Side-chain chemistry of a minibinder against histidinol-phosphatase

A surface that mixes hydrocarbon with charge poses an awkward problem: a binder must cover the nonpolar groups without depriving their charged neighbours of water or a partner. The site on histidinol-phosphatase from Anaerofustis stercorihominis is such a surface, with leucines and aromatic rings lying among acidic and basic residues on helices and loops. All structures here are predicted, and every verdict on binding is computed from them rather than measured.

Target sequence: MYKQLNEFSDFDIISHINYIIRYIYKDTKIRFDYSPYEDCLREIIKKIAHMQKGIEINTSGLFQGVDETFPSLWLVKIFKEYSGKIITVGSDAHNPQDIIRGYKYALELLKLAGFTKIASFEKRNIKFINIE

Starting sequence of the 71-residue minibinder: MRRYLPAVHEPSGRIRRAKSFSQDGDRVRLDDEVFDADPDALGDEDAEVRVAEIRRDGRTFYFLGLLVDDN

Folding the sequences together gives this model.
Amino acid sequence: MYKQLNEFSDFDIISHINYIIRYIYKDTKIRFDYSPYEDCLREIIKKIAHMQKGIEINTSGLFQGVDETFPSLWLVKIFKEYSGKIITVGSDAHNPQDIIRGYKYALELLKLAGFTKIASFEKRNIKFINIE
Amino acid sequence: MRRYLPAVHEPSGRIRRAKSFSQDGDRVRLDDEVFDADPDALGDEDAEVRVAEIRRDGRTFYFLGLLVDDN
């Protein structure tokens, strides 16, 4: 009984988390500041790690006035601290140089946070790629 | 013109942005703060991404710099 209810609740939780993350990301790009959402983001990251779900580092903010990735280094460190393992790097940018620069930056950020691998999704499989 | 986006990553993981960056040998200035760094570890001044361990008052910080195009 409780097992079935918890599994259904997990799908609802994931949907709400994704919605909140998208809102924060959009609002942060308008305000050029993550600071209003720090406590909320910490709790969200802990929950994602606890559920053994993945996060994606979006590098677009580096080139759009925020001057930071989403999530930032300290949030990625929290993800690592709570045994999160699935992490990817992505960008909304269309400029190839911004994509490449952002990717290099994200890999260095991940190394600072203690990660040695990133996830890649290929043909419906998760593949872990060494950083360096 | 290209500009540098310097950031200091504290041991806690918090990020502090700087508006200015300069280097003189084993010393790095970020705004009003001066840090010690290994010049070889800091890398080339032309590198698009630079990452180094920097130190101040016995504490370890991380410099993470990104070279971007400026308007």

Each round makes one or more substitutions in the binder and compares the result with the incumbent, the best design up to that point.

1. With the starting design as the baseline, changing Val49 to Gln, Tyr62 to Leu and Leu66 to Ile sharply lowers predicted affinity, and the variant is dropped. In the incumbent, Val49 rests against target Lys104, Tyr105 and Glu108, Tyr62 against target Leu112, and Leu66 against target Leu62, Phe63, Arg101 and Tyr105. The variant has no reliable pose, and the loss cannot be assigned among the three altered sites.

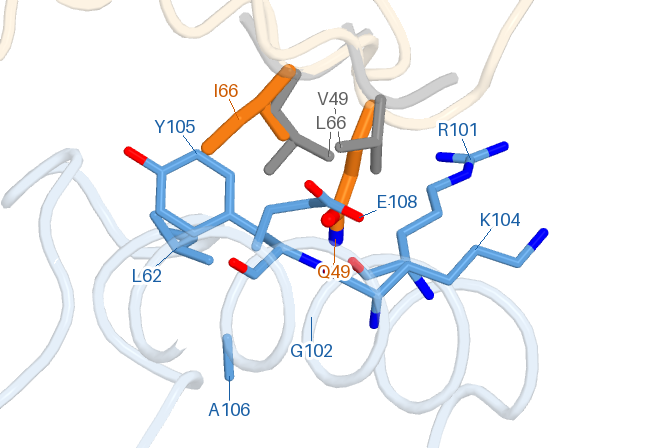
Val49 to Gln and Leu66 to Ile overlaid on the earlier pose near target Leu62, Arg101 and Tyr105, with old side chains gray, new ones orange and target residues blue. Only one of the repeated predictions is pictured each time, with dashes for its possible hydrogen bonds; the discussion ignores those that don't recur across predictions.

2. The combination of Ala7 to Tyr, Gly13 to Ala and Leu64 to Gln seems to hurt modelled binding and is set aside. Ala7 has no steady contact, whereas Gly13 forms a backbone-to-backbone hydrogen bond with target Trp74 and Leu64 lies against target Tyr105. Crowding at the glycine or a polar amide replacing leucine could be responsible, but the variant's placement is too uncertain to tell.

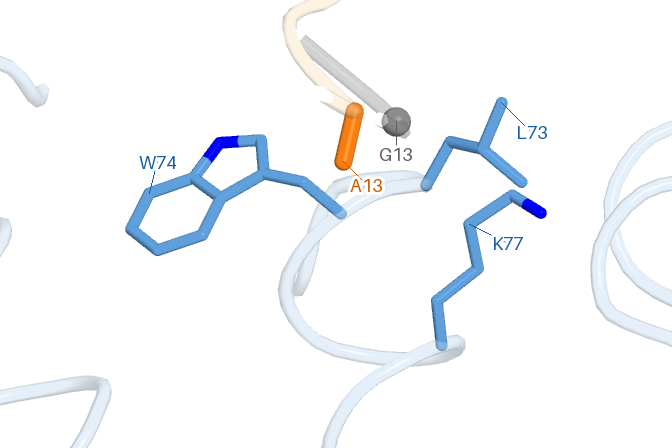
Gly13 to Ala overlaid on the earlier pose, beside target Leu73, Trp74 and Lys77.

3. Against the target, changing Leu5 to Phe, Arg17 to Ser and Glu48 to Leu makes for a much worse predicted binder, so the incumbent stays. Leu5 and Arg17 both touch target Asp67, with Arg17 also hydrogen-bonding to its backbone, and Glu48 forms a salt bridge with target Arg101. Two charged side chains disappear while a third residue grows, and no dependable pose remains to separate these effects.

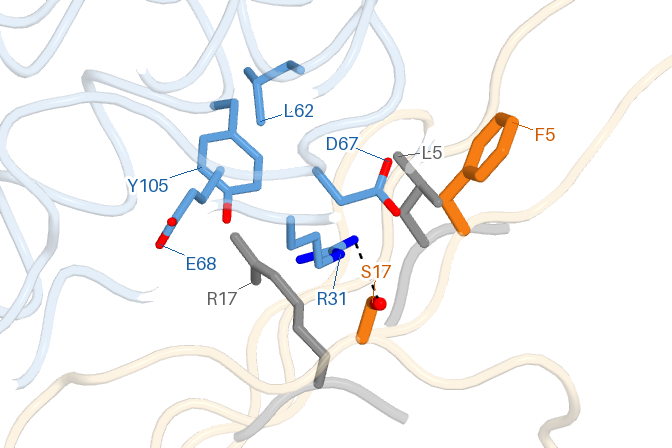
Arg17 to Ser and Leu5 to Phe near target Arg31, Leu62, Asp67 and Glu68.

4. In the Leu66 to Ser variant, the predicted association is far weaker than in the incumbent, which is retained. Leucine reaches target Leu62, Phe63, Arg101 and Tyr105 at once, whereas the serine variant cannot be placed with confidence. A short hydroxyl side chain presumably leaves this largely nonpolar patch unfilled.

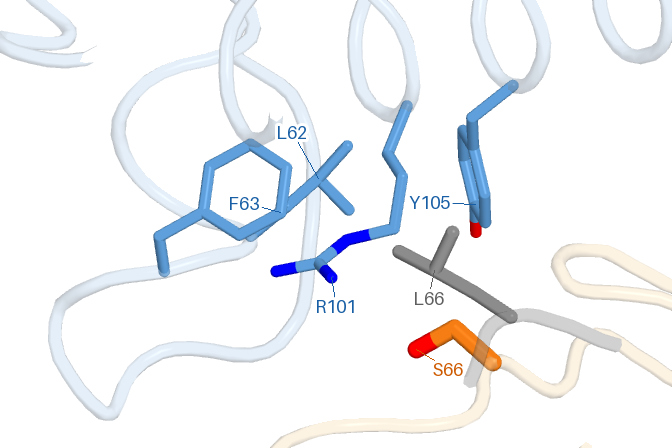
Leu66 to Ser among target Leu62, Phe63, Arg101 and Tyr105.

5. Relative to the incumbent, Glu10 to Thr greatly raises predicted affinity and is carried forward. Neither residue touches the target consistently, and the only new contact is elsewhere, between binder Arg17 and target Arg31. The contacts therefore leave the gain unexplained. Threonine, branched at its beta carbon, may suit the binder's first strand better, or removing the negative charge may help.

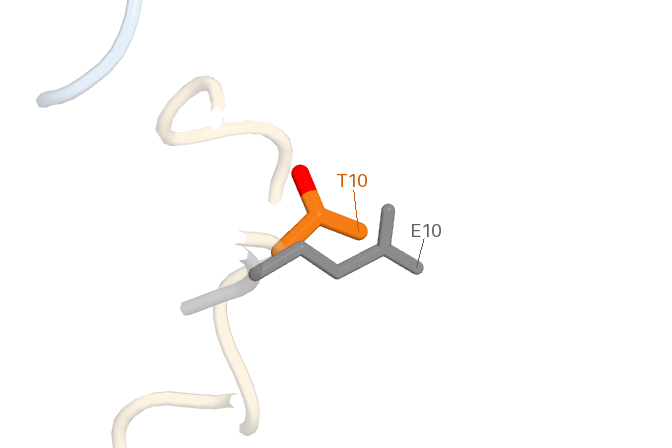
Glu10 to Thr, with no target residue near enough to be drawn.

6. Together, His9 to Phe, Ser12 to Thr and Gly43 to Ala seem to help modelled binding, and all three enter the incumbent. Phe9 keeps the histidine's contact with target Leu73, position 12 still only grazes target Trp74 and Lys77, and helical position 43 makes no steady contact. Binder Val51 loses touch with target Leu112. A less polar ring should suit leucine, and alanine generally stabilises helices, but no substitution can be credited individually.

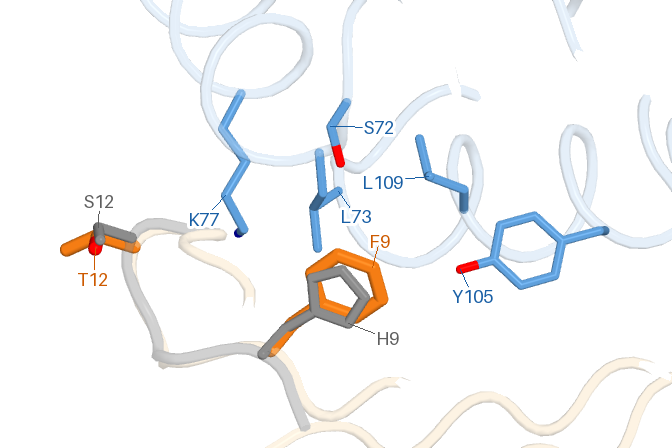
His9 to Phe and Ser12 to Thr near target Leu73, Lys77, Tyr105 and Leu109.

7. Phe9 to Leu makes for a much worse binder in the prediction, and phenylalanine is kept. Leucine still meets target Leu73 and adds target Leu112. Elsewhere, binder Ile15 gains contact with Leu73, and binder Arg2 approaches the like-charged target Arg101. These contacts do not readily explain so large a loss, although a flat ring may fit here in a way that a branched chain cannot.

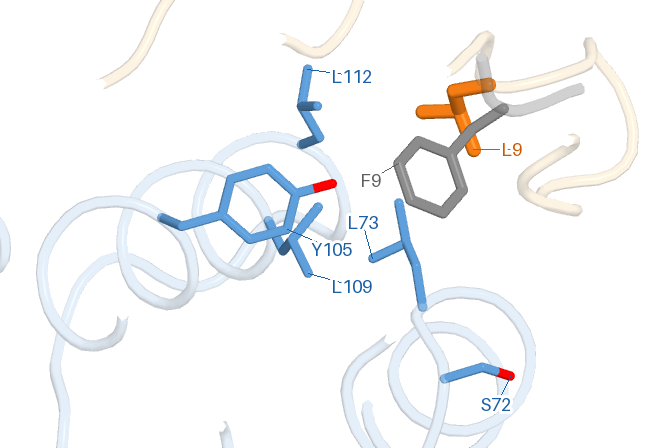
Phe9 to Leu beside target Leu73, Tyr105, Leu109 and Leu112.

8. In the Glu48 to Asn variant, predicted binding is about as strong as in the incumbent, which stands. Glutamate now forms salt bridges with target Arg101 and Lys104. Asparagine gives up both but still lies against Arg101, which binder Arg2 again approaches. The ion pairs appear to contribute little on balance, perhaps because water competes for these charges.

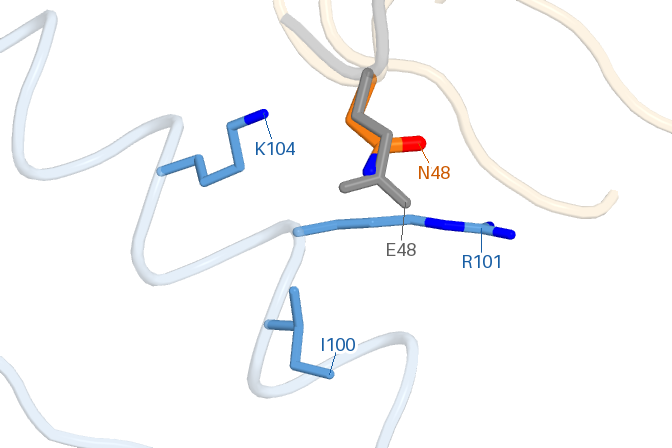
Glu48 to Asn near target Ile100, Arg101 and Lys104.

9. With the incumbent as the baseline, Gly13 to Pro lowers predicted affinity steeply and is discarded. Glycine's main-chain hydrogen bond with target Trp74 gives way to a complex with no credible pose. Proline adds bulk, restricts the backbone and lacks an amide hydrogen, any of which could upset so close an approach.

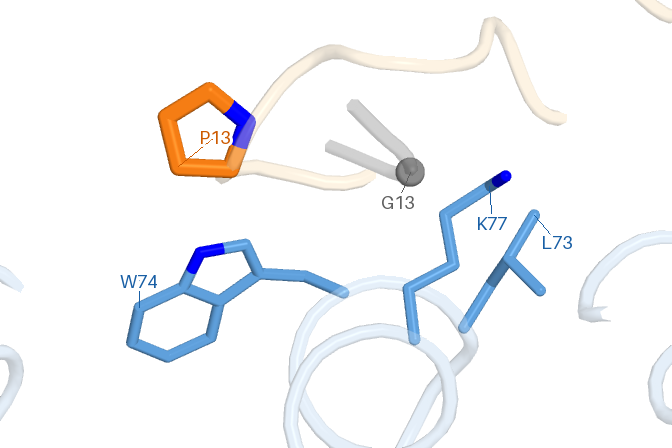
Gly13 to Pro superimposed on the earlier pose, by target Leu73, Trp74 and Lys77.

10. Changing Arg17 to Ala, Val51 to Glu and Tyr62 to Phe seems to hurt modelled binding badly, and none is kept. In the incumbent, Arg17 pairs with target Glu68, Val51 touches target Glu108, and Tyr62 meets target Leu112. The variant has no settled pose. Losing an ion pair and setting one carboxylate beside another are both plausible causes, though neither is isolated.

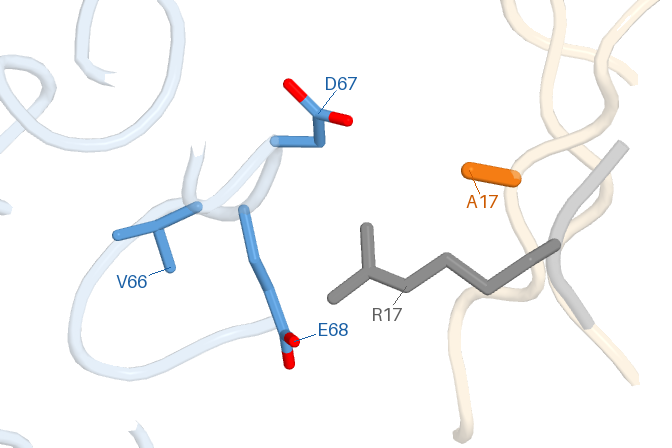
Arg17 to Ala overlaid on the earlier pose, near target Val66, Asp67 and Glu68.

11. Against the target, Leu67 to Met makes for an essentially unchanged predicted binder, and leucine remains. Leucine lies along target Arg101, whereas methionine only brushes it. That side-chain contact appears to be worth little.

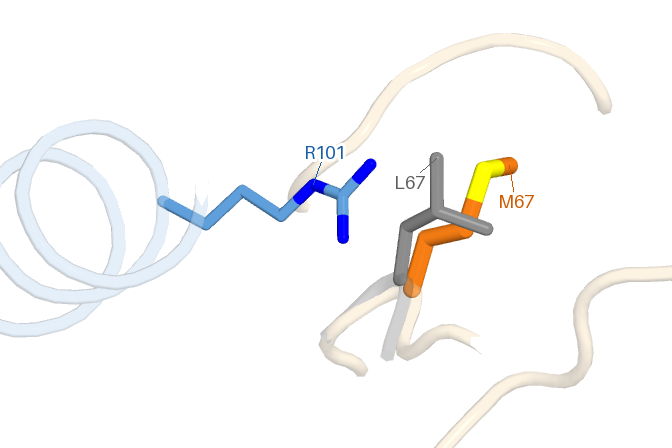
Leu67 to Met next to target Arg101.

12. In the Leu67 to His variant, the computed association is about as strong as before, and the incumbent is unchanged. Histidine also makes only glancing contact with target Arg101. Since a polar ring serves as well as either nonpolar chain, this position seems permissive.

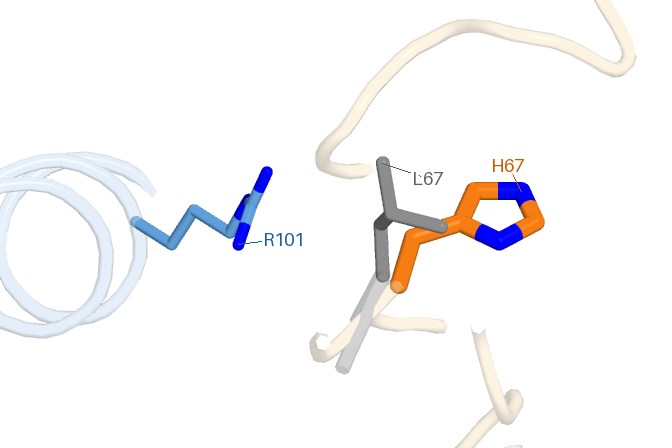
Leu67 to His next to target Arg101.

13. Measured against the incumbent's prediction, Val49 to Lys greatly lowers expected affinity and is rejected. Valine nestles against target Lys104, Tyr105 and Glu108, while the lysine variant finds no reliable pose. Although lysine could in principle pair with Glu108, the site probably calls for a compact nonpolar group. That reading also fits the glutamine of round 1, though other substitutions accompanied it.

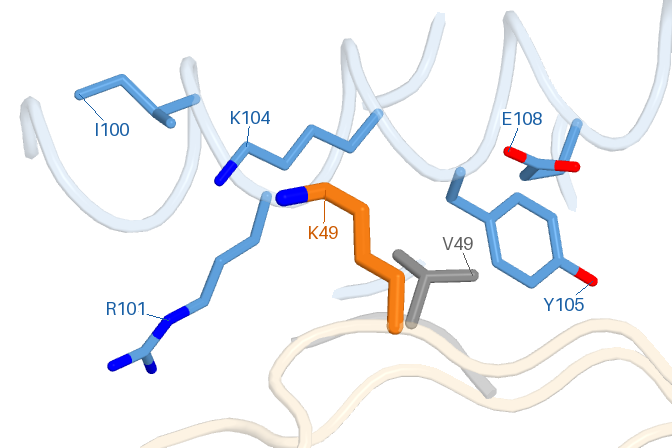
Val49 to Lys overlaid on the earlier pose, among target Lys104, Tyr105 and Glu108.

14. Leu66 to Ser, now made in the current incumbent, again seems to hurt modelled binding severely and is not adopted. Leucine's packing with target Leu62, Phe63, Arg101 and Tyr105 is once more replaced by an uncertain pose. The gains of rounds 5 and 6 apparently cannot compensate for this hydrophobic anchor.

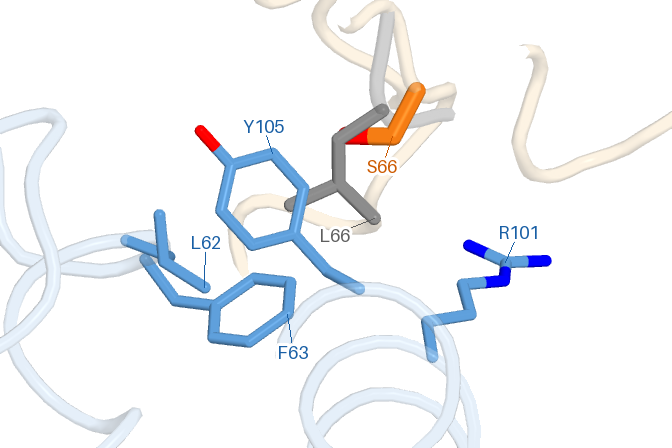
Leu66 to Ser superimposed on the earlier pose, with target Leu62, Phe63, Arg101 and Tyr105.

15. Ile15 to Gln makes for a better predicted binder, which becomes the incumbent. Isoleucine rests against target Glu68, while glutamine instead hydrogen-bonds to the backbone of target Asp67. An amide probably suits this acidic loop better than a hydrocarbon, which offers its polar groups no partner.

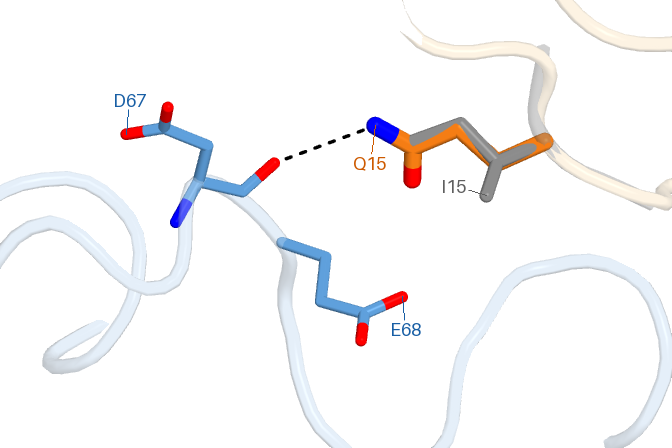
Ile15 to Gln beside target Asp67 and Glu68.

16. In the Phe63 to Leu variant, predicted binding is about as strong as in the incumbent, so the binder keeps phenylalanine. Neither side chain has a steady target contact. Binder Glu48 gains packing against target Lys104 and binder Leu5 loses it against target Leu62, with no evident net effect.

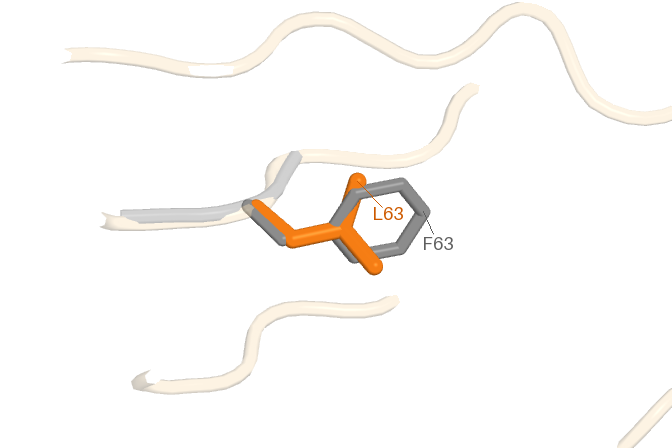
Phe63 to Leu in the binder, with no target residue close enough to show.

17. With the incumbent as the baseline, Gly13 to Lys drastically lowers predicted affinity, and glycine stays. The incumbent's backbone bond to target Trp74 has no counterpart that can be modelled with confidence. Lysine retains the amide hydrogen that proline lacks, so the likelier common cause is that a side chain does not fit here. The alanine of round 2 is consistent with this.

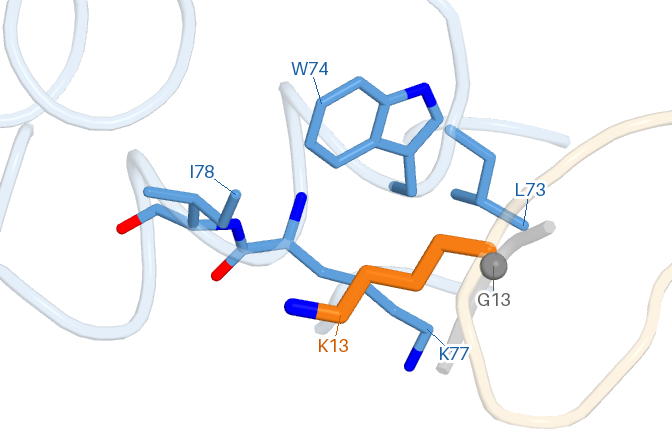
Gly13 to Lys overlaid on the earlier pose, by target Leu73, Trp74, Lys77 and Ile78.

18. Thr12 to Arg seems not to matter for modelled binding and is left out. Threonine skims target Trp74 and Lys77, whereas arginine comes near the like-charged target Arg42, and binder Leu5 loses contact with target Leu62. This loop position may be exposed enough for water to screen the repulsion.

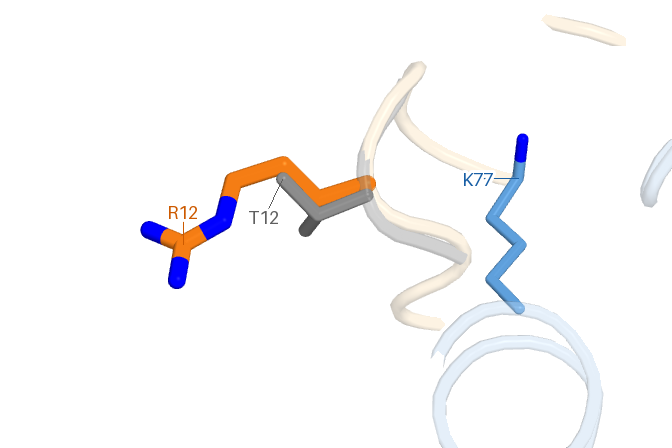
Thr12 to Arg near target Lys77.

19. Against the target, Glu48 to Phe makes for a far worse predicted binder, and glutamate is retained. The incumbent has salt bridges to target Arg101 and Lys104, and the variant has no trustworthy pose. Because asparagine gives up those bridges harmlessly, the likelier problem is a bulky nonpolar group beside the charges, which would also fit the leucine in round 3.

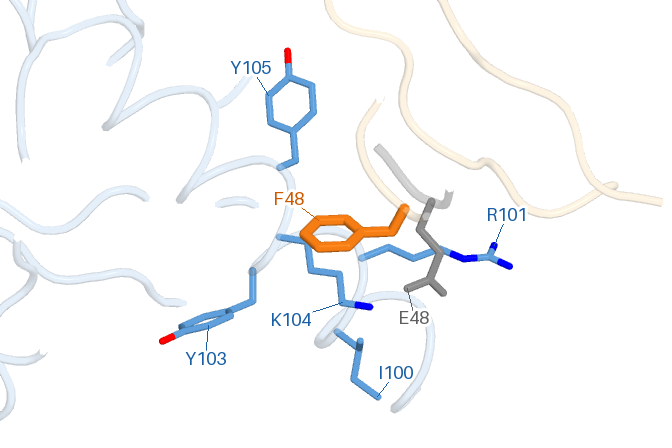
Glu48 to Phe overlaid on the earlier pose, near target Ile100, Arg101, Lys104 and Tyr105.

The best design overall is that of round 15, carrying His9 to Phe, Glu10 to Thr, Ser12 to Thr, Ile15 to Gln and Gly43 to Ala. Its interface is modelled with confidence, and it is predicted to bind far better than the starting design.

Final sequence: MRRYLPAVFTPTGRQRRAKSFSQDGDRVRLDDEVFDADPDALADEDAEVRVAEIRRDGRTFYFLGLLVDDN

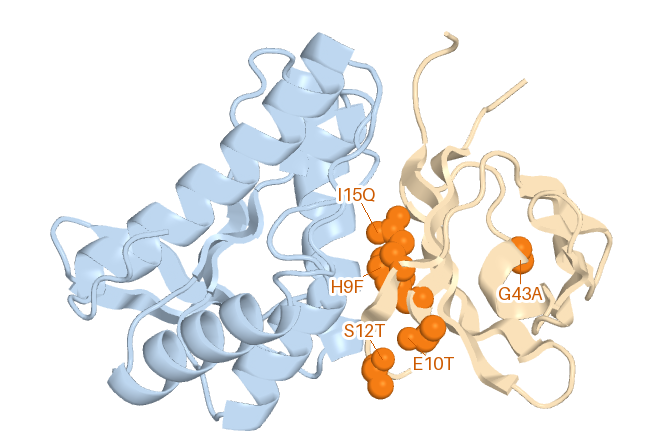
The final complex, with the target pale blue, the binder pale orange and side chains that differ from the start as orange spheres.

For this target, the predictions favor a nonpolar core on the binder's strands. Leu66 covers target Leu62, Phe63 and Tyr105, compact Val49 sits against target Lys104, Tyr105 and Glu108, and position 9 prefers phenylalanine to leucine beside target Leu73. Binder Leu64 and Tyr62 extend this packing to target Leu112, though neither is tested alone. Position 13 calls for glycine, whose backbone bonds to target Trp74.

Around that core, the predictions favor polar side chains: glutamine at 15 for the backbone of target Asp67, glutamate or asparagine at 48 beside target Arg101, and threonine over glutamate at 10, despite its lack of steady contact. Binder Arg14 and Arg17 pair with target Glu38 and Glu68 respectively, but their separate worth is unknown. Positions 12, 63 and 67 tolerate the replacements tried. The predicted liabilities are a side chain at 13, a small polar residue at 66, a long charged one at 49 and a bulky hydrophobic one at 48.